The target is a phage tail assembly protein from Zoogloea, possibly a single domain of it: MTATTNTTAGKAGSLTTVELDHPITRGETEIRSVQIRKPKAGDLRGVSLSDLFDMKADTVMAVLPRVSTPTLAPHEINQLEVADLFKFSVRLVAVLLPAEAQQEVTQLGLN

The starting design is an 86-residue minibinder: MIDIDILEALLRFVKVAVENGPGMDKDDVKILIAIAKFLSNQYDEMKEDANDKERKKLRKVKPKLDKLFRKLKRLLKRAEEEEEEQ

Predicted complex (target, then binder):
């Protein structure tokens, strides 16, 4: 179809966007892109940071509905392809890192 | 500054992510590189003030970081080449 440049657009603030390889079907619409915001303390209730850094699927799946935009429902999260869940894991860790790490993201041109 | 236990946990995170590399796009790889650069900066700071026990752990960190950077650089180049071919 039309030629598409796969360059990442600039990102405002600290949020990280996941482009899903396998869009989520929600009735007559599709979710192709999900934004992840930095978790607050309440978003991590019942969650171990050690488990999150170990990429434990149950941990990642517990945090996602609390920080995703659009908010993902549990049944949608349960049906994510593993590769898409992994993208969420990477972004969750990235947004939890201090401002110094966010500076590294900017320097690599992740716009 | 993060502590050494967190540094080691994040190293494992990046290692596991790199081993799943065939499924990663360019943005995924760039985020992992940014994390690895952050860890490298933390390593340099910790090395200066490390006690003997920490220094033993940190000595194992450097070669792991170097290996991960090499793999991440190769993955990024491959992802950029695949984008150009399409």
């Amino acid at each position: 179809m039309t030629a598409t440049t796969n360059t990442t657009a600039g990102k405002a603030g600290s949020l990280t966007t996941v482009e899903l390889d396998h869009p989520i079907t929600r009735g007559e619409t599709e979710i192709r892109s999900v934004q992840i915001r930095k978790p607050k303390a309440g978003d991590l209730r019942g969650v171990s940071l050690s488990d999150l850094f170990d990429m434990k699927a149950d941990t990642v799946m517990a945090v996602l509905p609390r920080v995703s935009t659009p908010t993902l429902a549990p049944h949608e999260i349960n049906q994510l392809e593993v590769a898409d869940l992994f993208k969420f894991s990477v972004r969750l860790v990235a947004v939890l890192l201090p401002a110094e790490a966010q500076q590294e993201v900017t320097q690599l041109g992740l716009n | 500054m993060i502590d050494i236990d967190i540094l080691e946990a994040l190293l494992r995170f990046v290692k596991v992510a790199v081993e799943n590399g065939p499924g990663m796009d360019k943005d995924d790889v760039k985020i992992l590189i940014a994390i690895a650069k952050f860890l490298s900066n933390q390593y340099d700071e910790m090395k200066e003030d490390a006690n003997d026990k920490e220094r033993k752990k940190l000595r194992k960190v450097k070669p792991k970081l170097d290996k991960l950077f090499r793999k991440l650089k190769r993955l990024l180049k491959r992802a950029e080449e695949e984008e150009e071919e399409q």

The site is largely helical. Binder helix 1 lies against target Phe53, Met55 and Phe86, while helix 2 runs from target Lys87 and Arg91 past Leu97 to Glu100 and Glu104. Both helices touch target Val90. All structures and binding effects described here are computed predictions, not laboratory observations. Each mutant carries substitutions in the binder and is compared with the reference, the best design up to that point.

The F13W, A34M mutant is computed to be unfavorable. Binder Phe13, in helix 1, sits among target Phe53, Met55, Ser89, Val90 and Val93. Tryptophan reaches target Phe86 but leaves Phe53 and Val93, suggesting that the larger ring fits differently. In helix 2, Met34 keeps alanine's contact with target Val105 and loses Glu104. Either substitution could carry the cost.

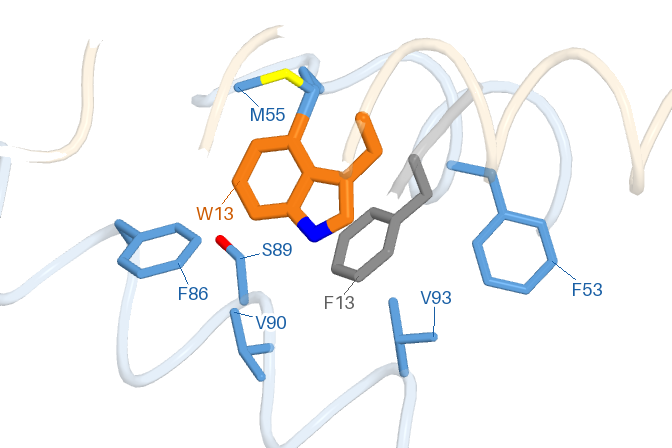
F13W near target Phe53, Met55, Phe86 and Val93, with the old side chain gray, the new one orange and target residues blue. Here and below, any dashes link polar atoms that lie close in one sampled model; the description keeps to bonds found in a majority of the models.

Pairing F13M with D25N is also disfavored by the calculation. Met13 retains only target Met55 and Val93, consistent with a flexible chain covering less of this hydrophobic patch than a ring. In the binder loop between helices 1 and 2, neutral Asn25 gives up the salt bridge that aspartate makes with target Lys87.

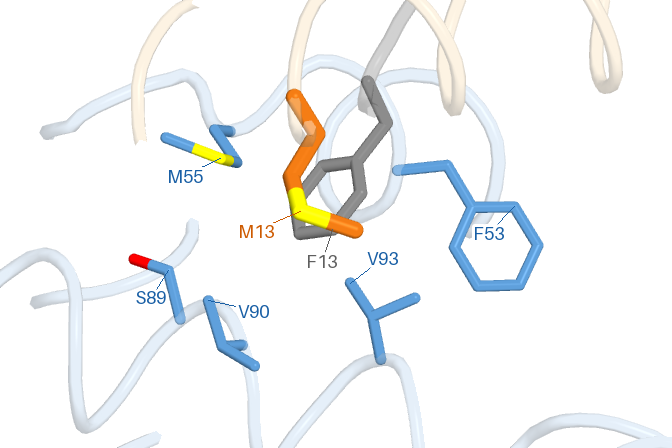
F13M among target Phe53, Met55, Val90 and Val93.

F13E with I33T is computed to be strongly unfavorable, and no reliable bound arrangement emerges. Placing a charge in the nonpolar surroundings of binder Phe13 is a plausible cause, although threonine also replaces the isoleucine that rests on target Leu108.

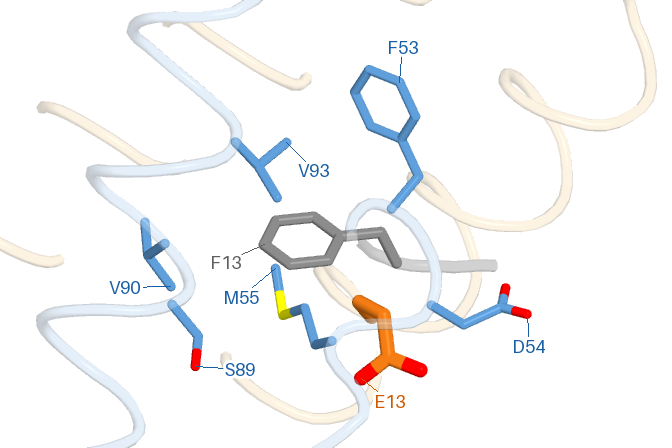
F13E with target Phe53, Asp54, Met55 and Val90.

The single substitution G23F is favored by the calculation. Gly23, at the end of binder helix 1, has no side chain and only grazes target Asp21. Phenylalanine reaches target Val82, Ala83 and Phe86, and binder Asp28 also settles against Phe86. The added nonpolar burial appears to outweigh losses elsewhere, including the hydrogen bond from binder Gln42 to target Glu100. This mutant becomes the reference.

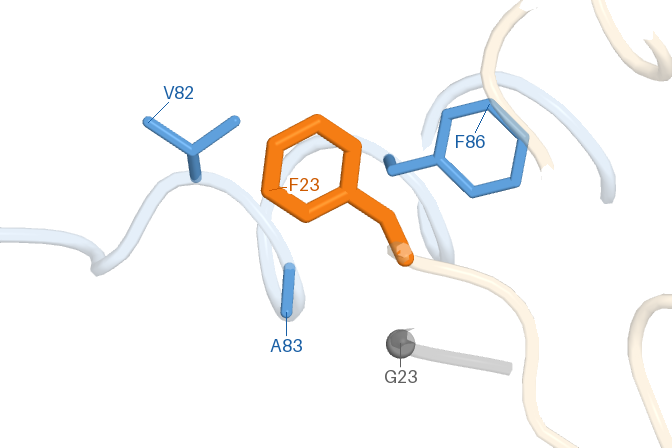
G23F beside target Val82, Ala83 and Phe86.

V16K with N20I is computed to be roughly neutral. Binder position 16 exchanges packing against target Met55 for a salt bridge and a backbone hydrogen bond to target Asp54, while Ile20 touches target Phe86 as asparagine does. Binder Arg12 loses its own bridge to Asp54, so one ion pair may simply replace another. Neither substitution is kept.

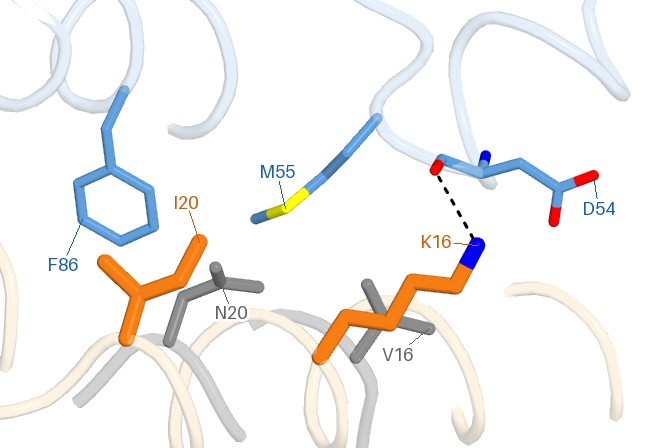
V16K and N20I with target Asp54, Met55 and Phe86.

The calculation strongly disfavors A34E with I35T and cannot place this mutant on the target with confidence. In the reference, binder Ala34 lies against target Glu104 and Val105, and binder Ile35 against target Leu97. Glutamate would bring a like charge close to Glu104, and threonine would offer Leu97 a smaller, more polar partner. Either could unseat helix 2.

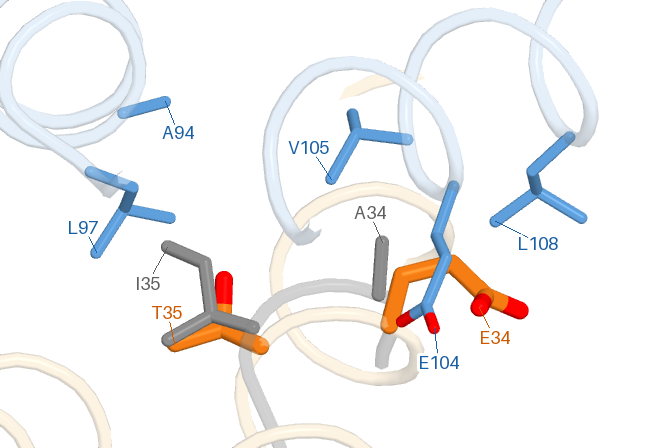
A34E and I35T near target Leu97, Glu104 and Val105.

L32T and N41K together leave the prediction essentially unchanged. Binder position 32 makes only marginal contact with target Val90 as either residue. Lys41 turns a hydrogen bond with target Glu104 into a salt bridge, which may add little where water competes for both charges. The reference stands.

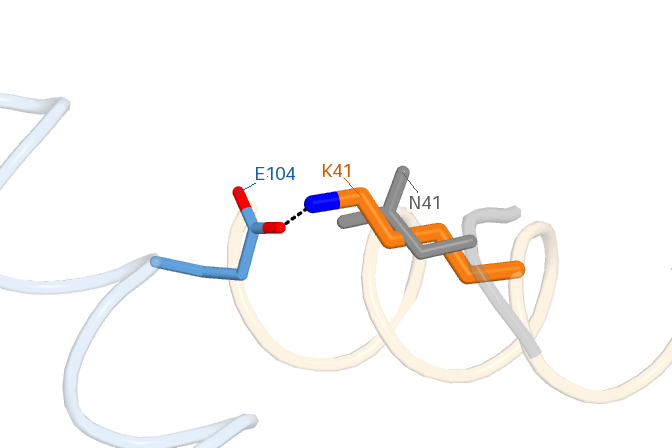
N41K beside target Glu104.

The A17V, D27E mutant is computed to be much less favorable. Binder position 17 shifts from target Phe86 to Val90, and Glu27 finds no stable partner where aspartate lightly brushes target Gly13 and Arg91. Binder Phe23 also loses target Val82 and Ala83, and binder Met24 loses Phe86. The branched valine may displace the end of helix 1, but its effect is not isolated.

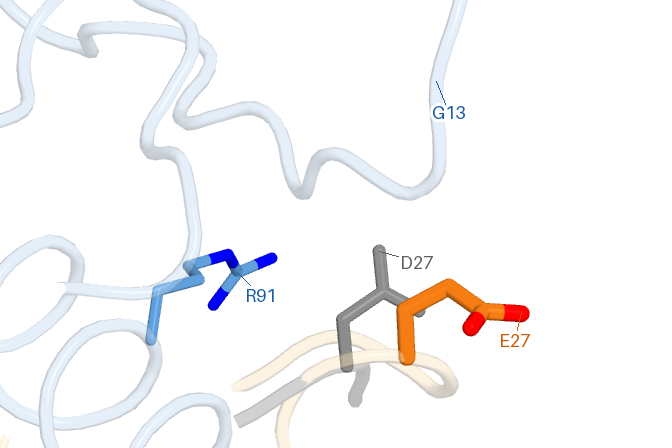
D27E with target Gly13 and Arg91.

A9L combined with E45R is computed to be favorable. Leu9 presents a larger hydrophobic side chain to target Phe53, apparently taking over from binder Leu10. Glu45 has no persistent partner in the reference and lies near the like-charged target Glu100 in the starting design, whereas Arg45 forms a salt bridge with that glutamate. Binder Asp27 and Lys30 also gain hydrogen bonds to the target backbone at Asn111 and Gly109, respectively. Both substitutions enter the reference, their separate contributions unknown.

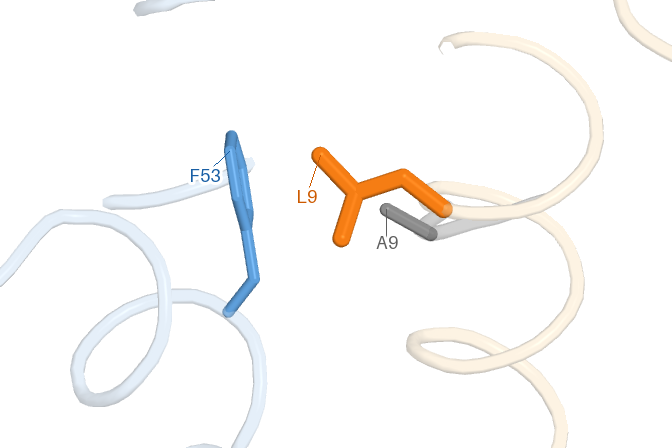
A9L beside target Phe53.

I33A with F38V is strongly disfavored. Both shorten hydrophobic side chains on helix 2: Ala33 no longer reaches target Leu108, and Val38 keeps target Ala101 but trades Pro98 and Glu100 for Glu104 and Val105. The hydrogen bonds to target Gly109 and Asn111 disappear as well, suggesting that the larger side chains help position the whole helix.

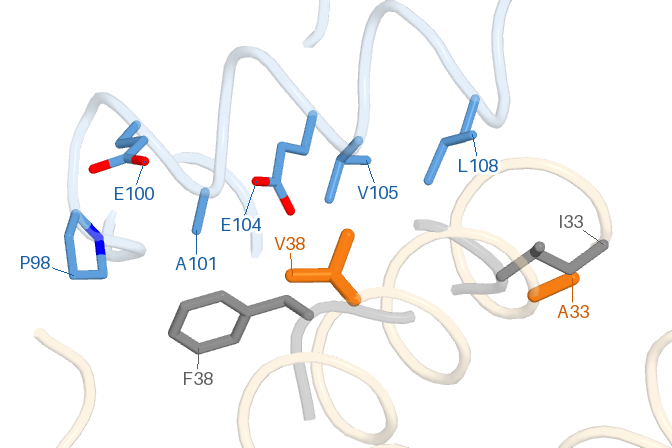
F38V and I33A with target Pro98, Glu100, Ala101 and Leu108.

For D25L with K37L, the computed effect is again strongly unfavorable. Leu25 cannot maintain the loop's salt bridge to target Lys87, and nearby binder Asn20 and Phe23 lose target Phe86 and Val82, respectively. Binder position 37 only skims target Glu104 and Leu108 before and after. The contacts point toward the loop substitution without excluding a cost from K37L.

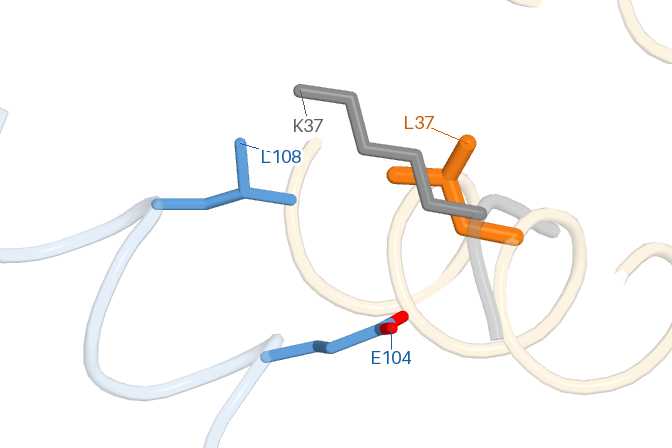
K37L near target Glu104 and Leu108.

The I2V, F13L mutant is heavily disfavored by the calculation. Leu13 holds none of phenylalanine's contacts with target Phe53, Met55 and Val93. Near the binder's N terminus, position 2 moves from the edge of target Pro98 onto Phe53, while binder Leu9 and Leu10 lose target Phe53 and Leu97, respectively. Helix 1 seems to shift, so hydrophobicity alone may not suffice at position 13.

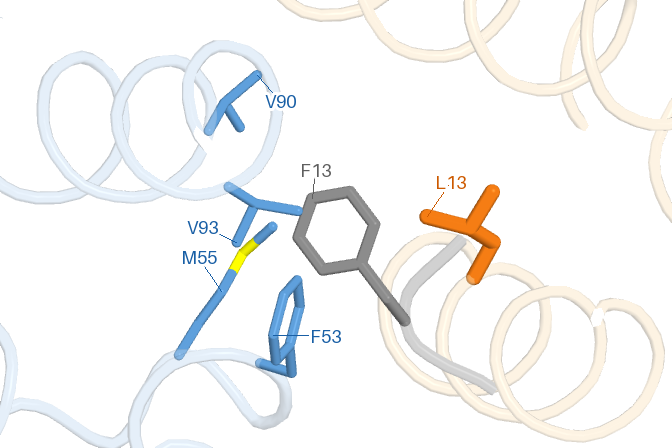
F13L among target Phe53, Met55, Val90 and Val93.

M24R with D28V is computed to be unfavorable by a wide margin. In the binder loop, Arg24 abandons methionine's contact with target Phe86. Val28 lies against target Phe86, Lys87 and Val90 but cannot reproduce aspartate's salt bridge to target Arg91. The extra nonpolar contact apparently fails to compensate for these losses.

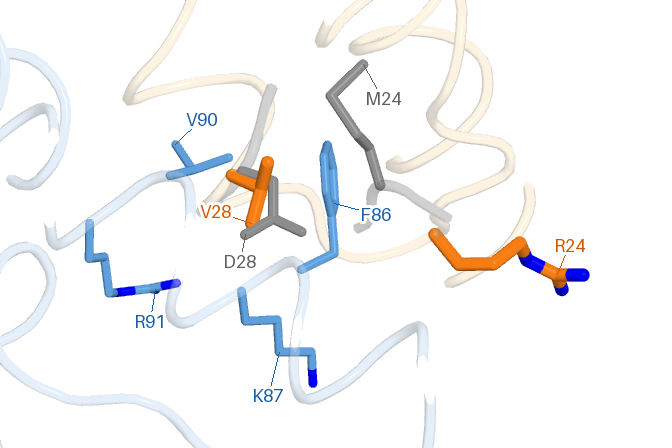
D28V and M24R with target Phe86, Lys87, Val90 and Arg91.

The calculation also strongly disfavors F13Y with D25W. Tyr13 preserves the ring's packing and adds a hydrogen bond to the backbone of target Val90. Trp25 exchanges the salt bridge to target Lys87 for a hydrogen bond to target Asp21, and binder Phe23 comes away from target Val82 and Phe86. A loop disturbed by the bulky indole could explain the result, as could the cost of burying the tyrosine hydroxyl.

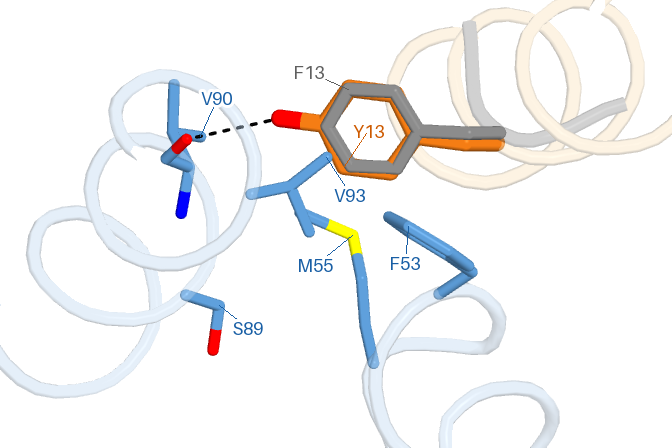
F13Y among target Phe53, Met55, Val90 and Val93.

R12G alone is computed to be about neutral. Glycine removes the salt bridge from helix 1 to target Asp54, while binder Leu10 regains target Phe53. That ion pair seems to contribute little on balance, and the reference retains Arg12.

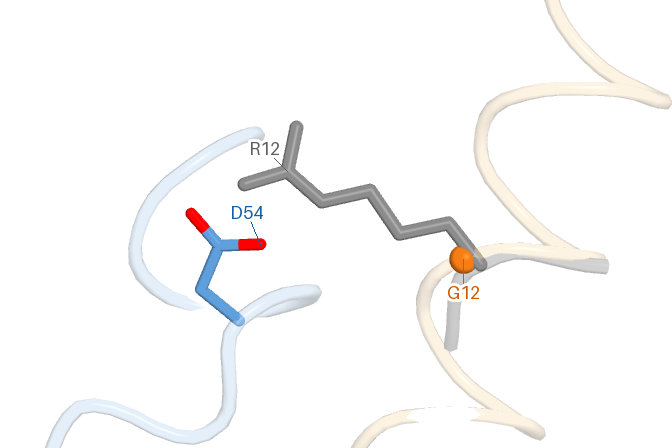
R12G beside target Asp54.

F23L with L32V is favored by the calculation. Leu23 covers target Val82, Ala83 and Phe86 just as phenylalanine does, and Val32 stays at the fringe of target Val90. Elsewhere, binder Leu10 gains target Phe53, binder Phe13 trades Phe53 for Val90, and binder Asp25 loses its bridge to target Lys87. These contacts do not clearly explain the gain. Both substitutions are carried forward.

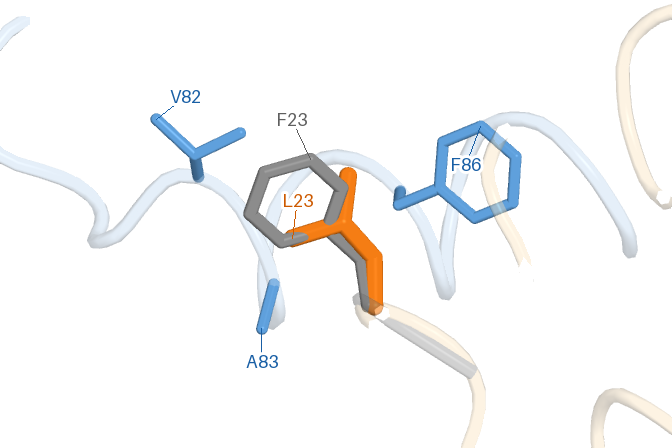
F23L beside target Val82, Ala83 and Phe86.

Combining R12G with F38W makes no appreciable computed difference. The bridge to target Asp54 is lost again, and Trp38 occupies the same surface as phenylalanine, on target Pro98, Glu100 and Ala101. This position appears to accept a larger aromatic ring without benefiting from it. Neither substitution is adopted.

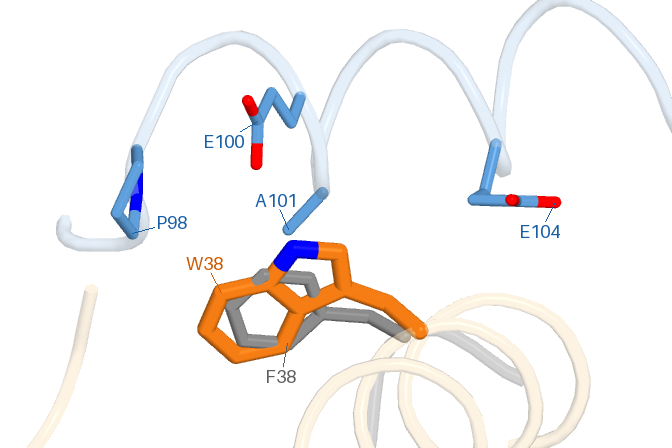
F38W with target Pro98, Glu100, Ala101 and Glu104.

The best design carries A9L, G23L (by way of G23F), L32V and E45R. It is computed to be far more favorable than the starting design, and its interface is predicted with confidence.

Its sequence is: MIDIDILELLLRFVKVAVENGPLMDKDDVKIVIAIAKFLSNQYDRMKEDANDKERKKLRKVKPKLDKLFRKLKRLLKRAEEEEEEQ

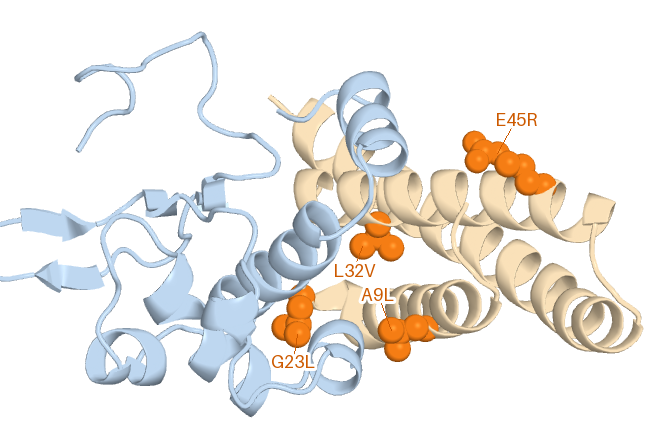
The final complex, with the target pale blue, the binder pale orange and side chains that differ from the start as orange spheres.

Against this target, the predictions favor hydrophobic coverage along binder helix 1. The clearest evidence is at position 23, where phenylalanine alone improves on glycine and leucine also serves, both covering target Val82, Ala83 and Phe86. Binder Leu9 and Leu10 cover target Phe53, Met24 adds to the packing around target Phe86, and Phe13 meets target Met55, Val90 and Val93. Every mutant replacing Phe13 is disfavored, although each carries a second substitution.

On helix 2, the favored designs keep Ile31, Ile33 and Ile35 against nonpolar target surface, a small Ala34 against target Glu104 and Val105, and an aromatic ring at position 38. Complementary charges flank this core, with binder Asp28 facing target Arg91 and binder Arg45 facing target Glu100. Salt bridges from binder positions 12, 16 and 41 show no clear predicted benefit.

As far as paired substitutions can show, the predictions argue against charged or polar side chains at binder positions 13, 24, 34 and 35, and against smaller ones at 33 and 38. They also disfavor replacing Asp25 or Asp28, and enlarging positions 17 and 27 together.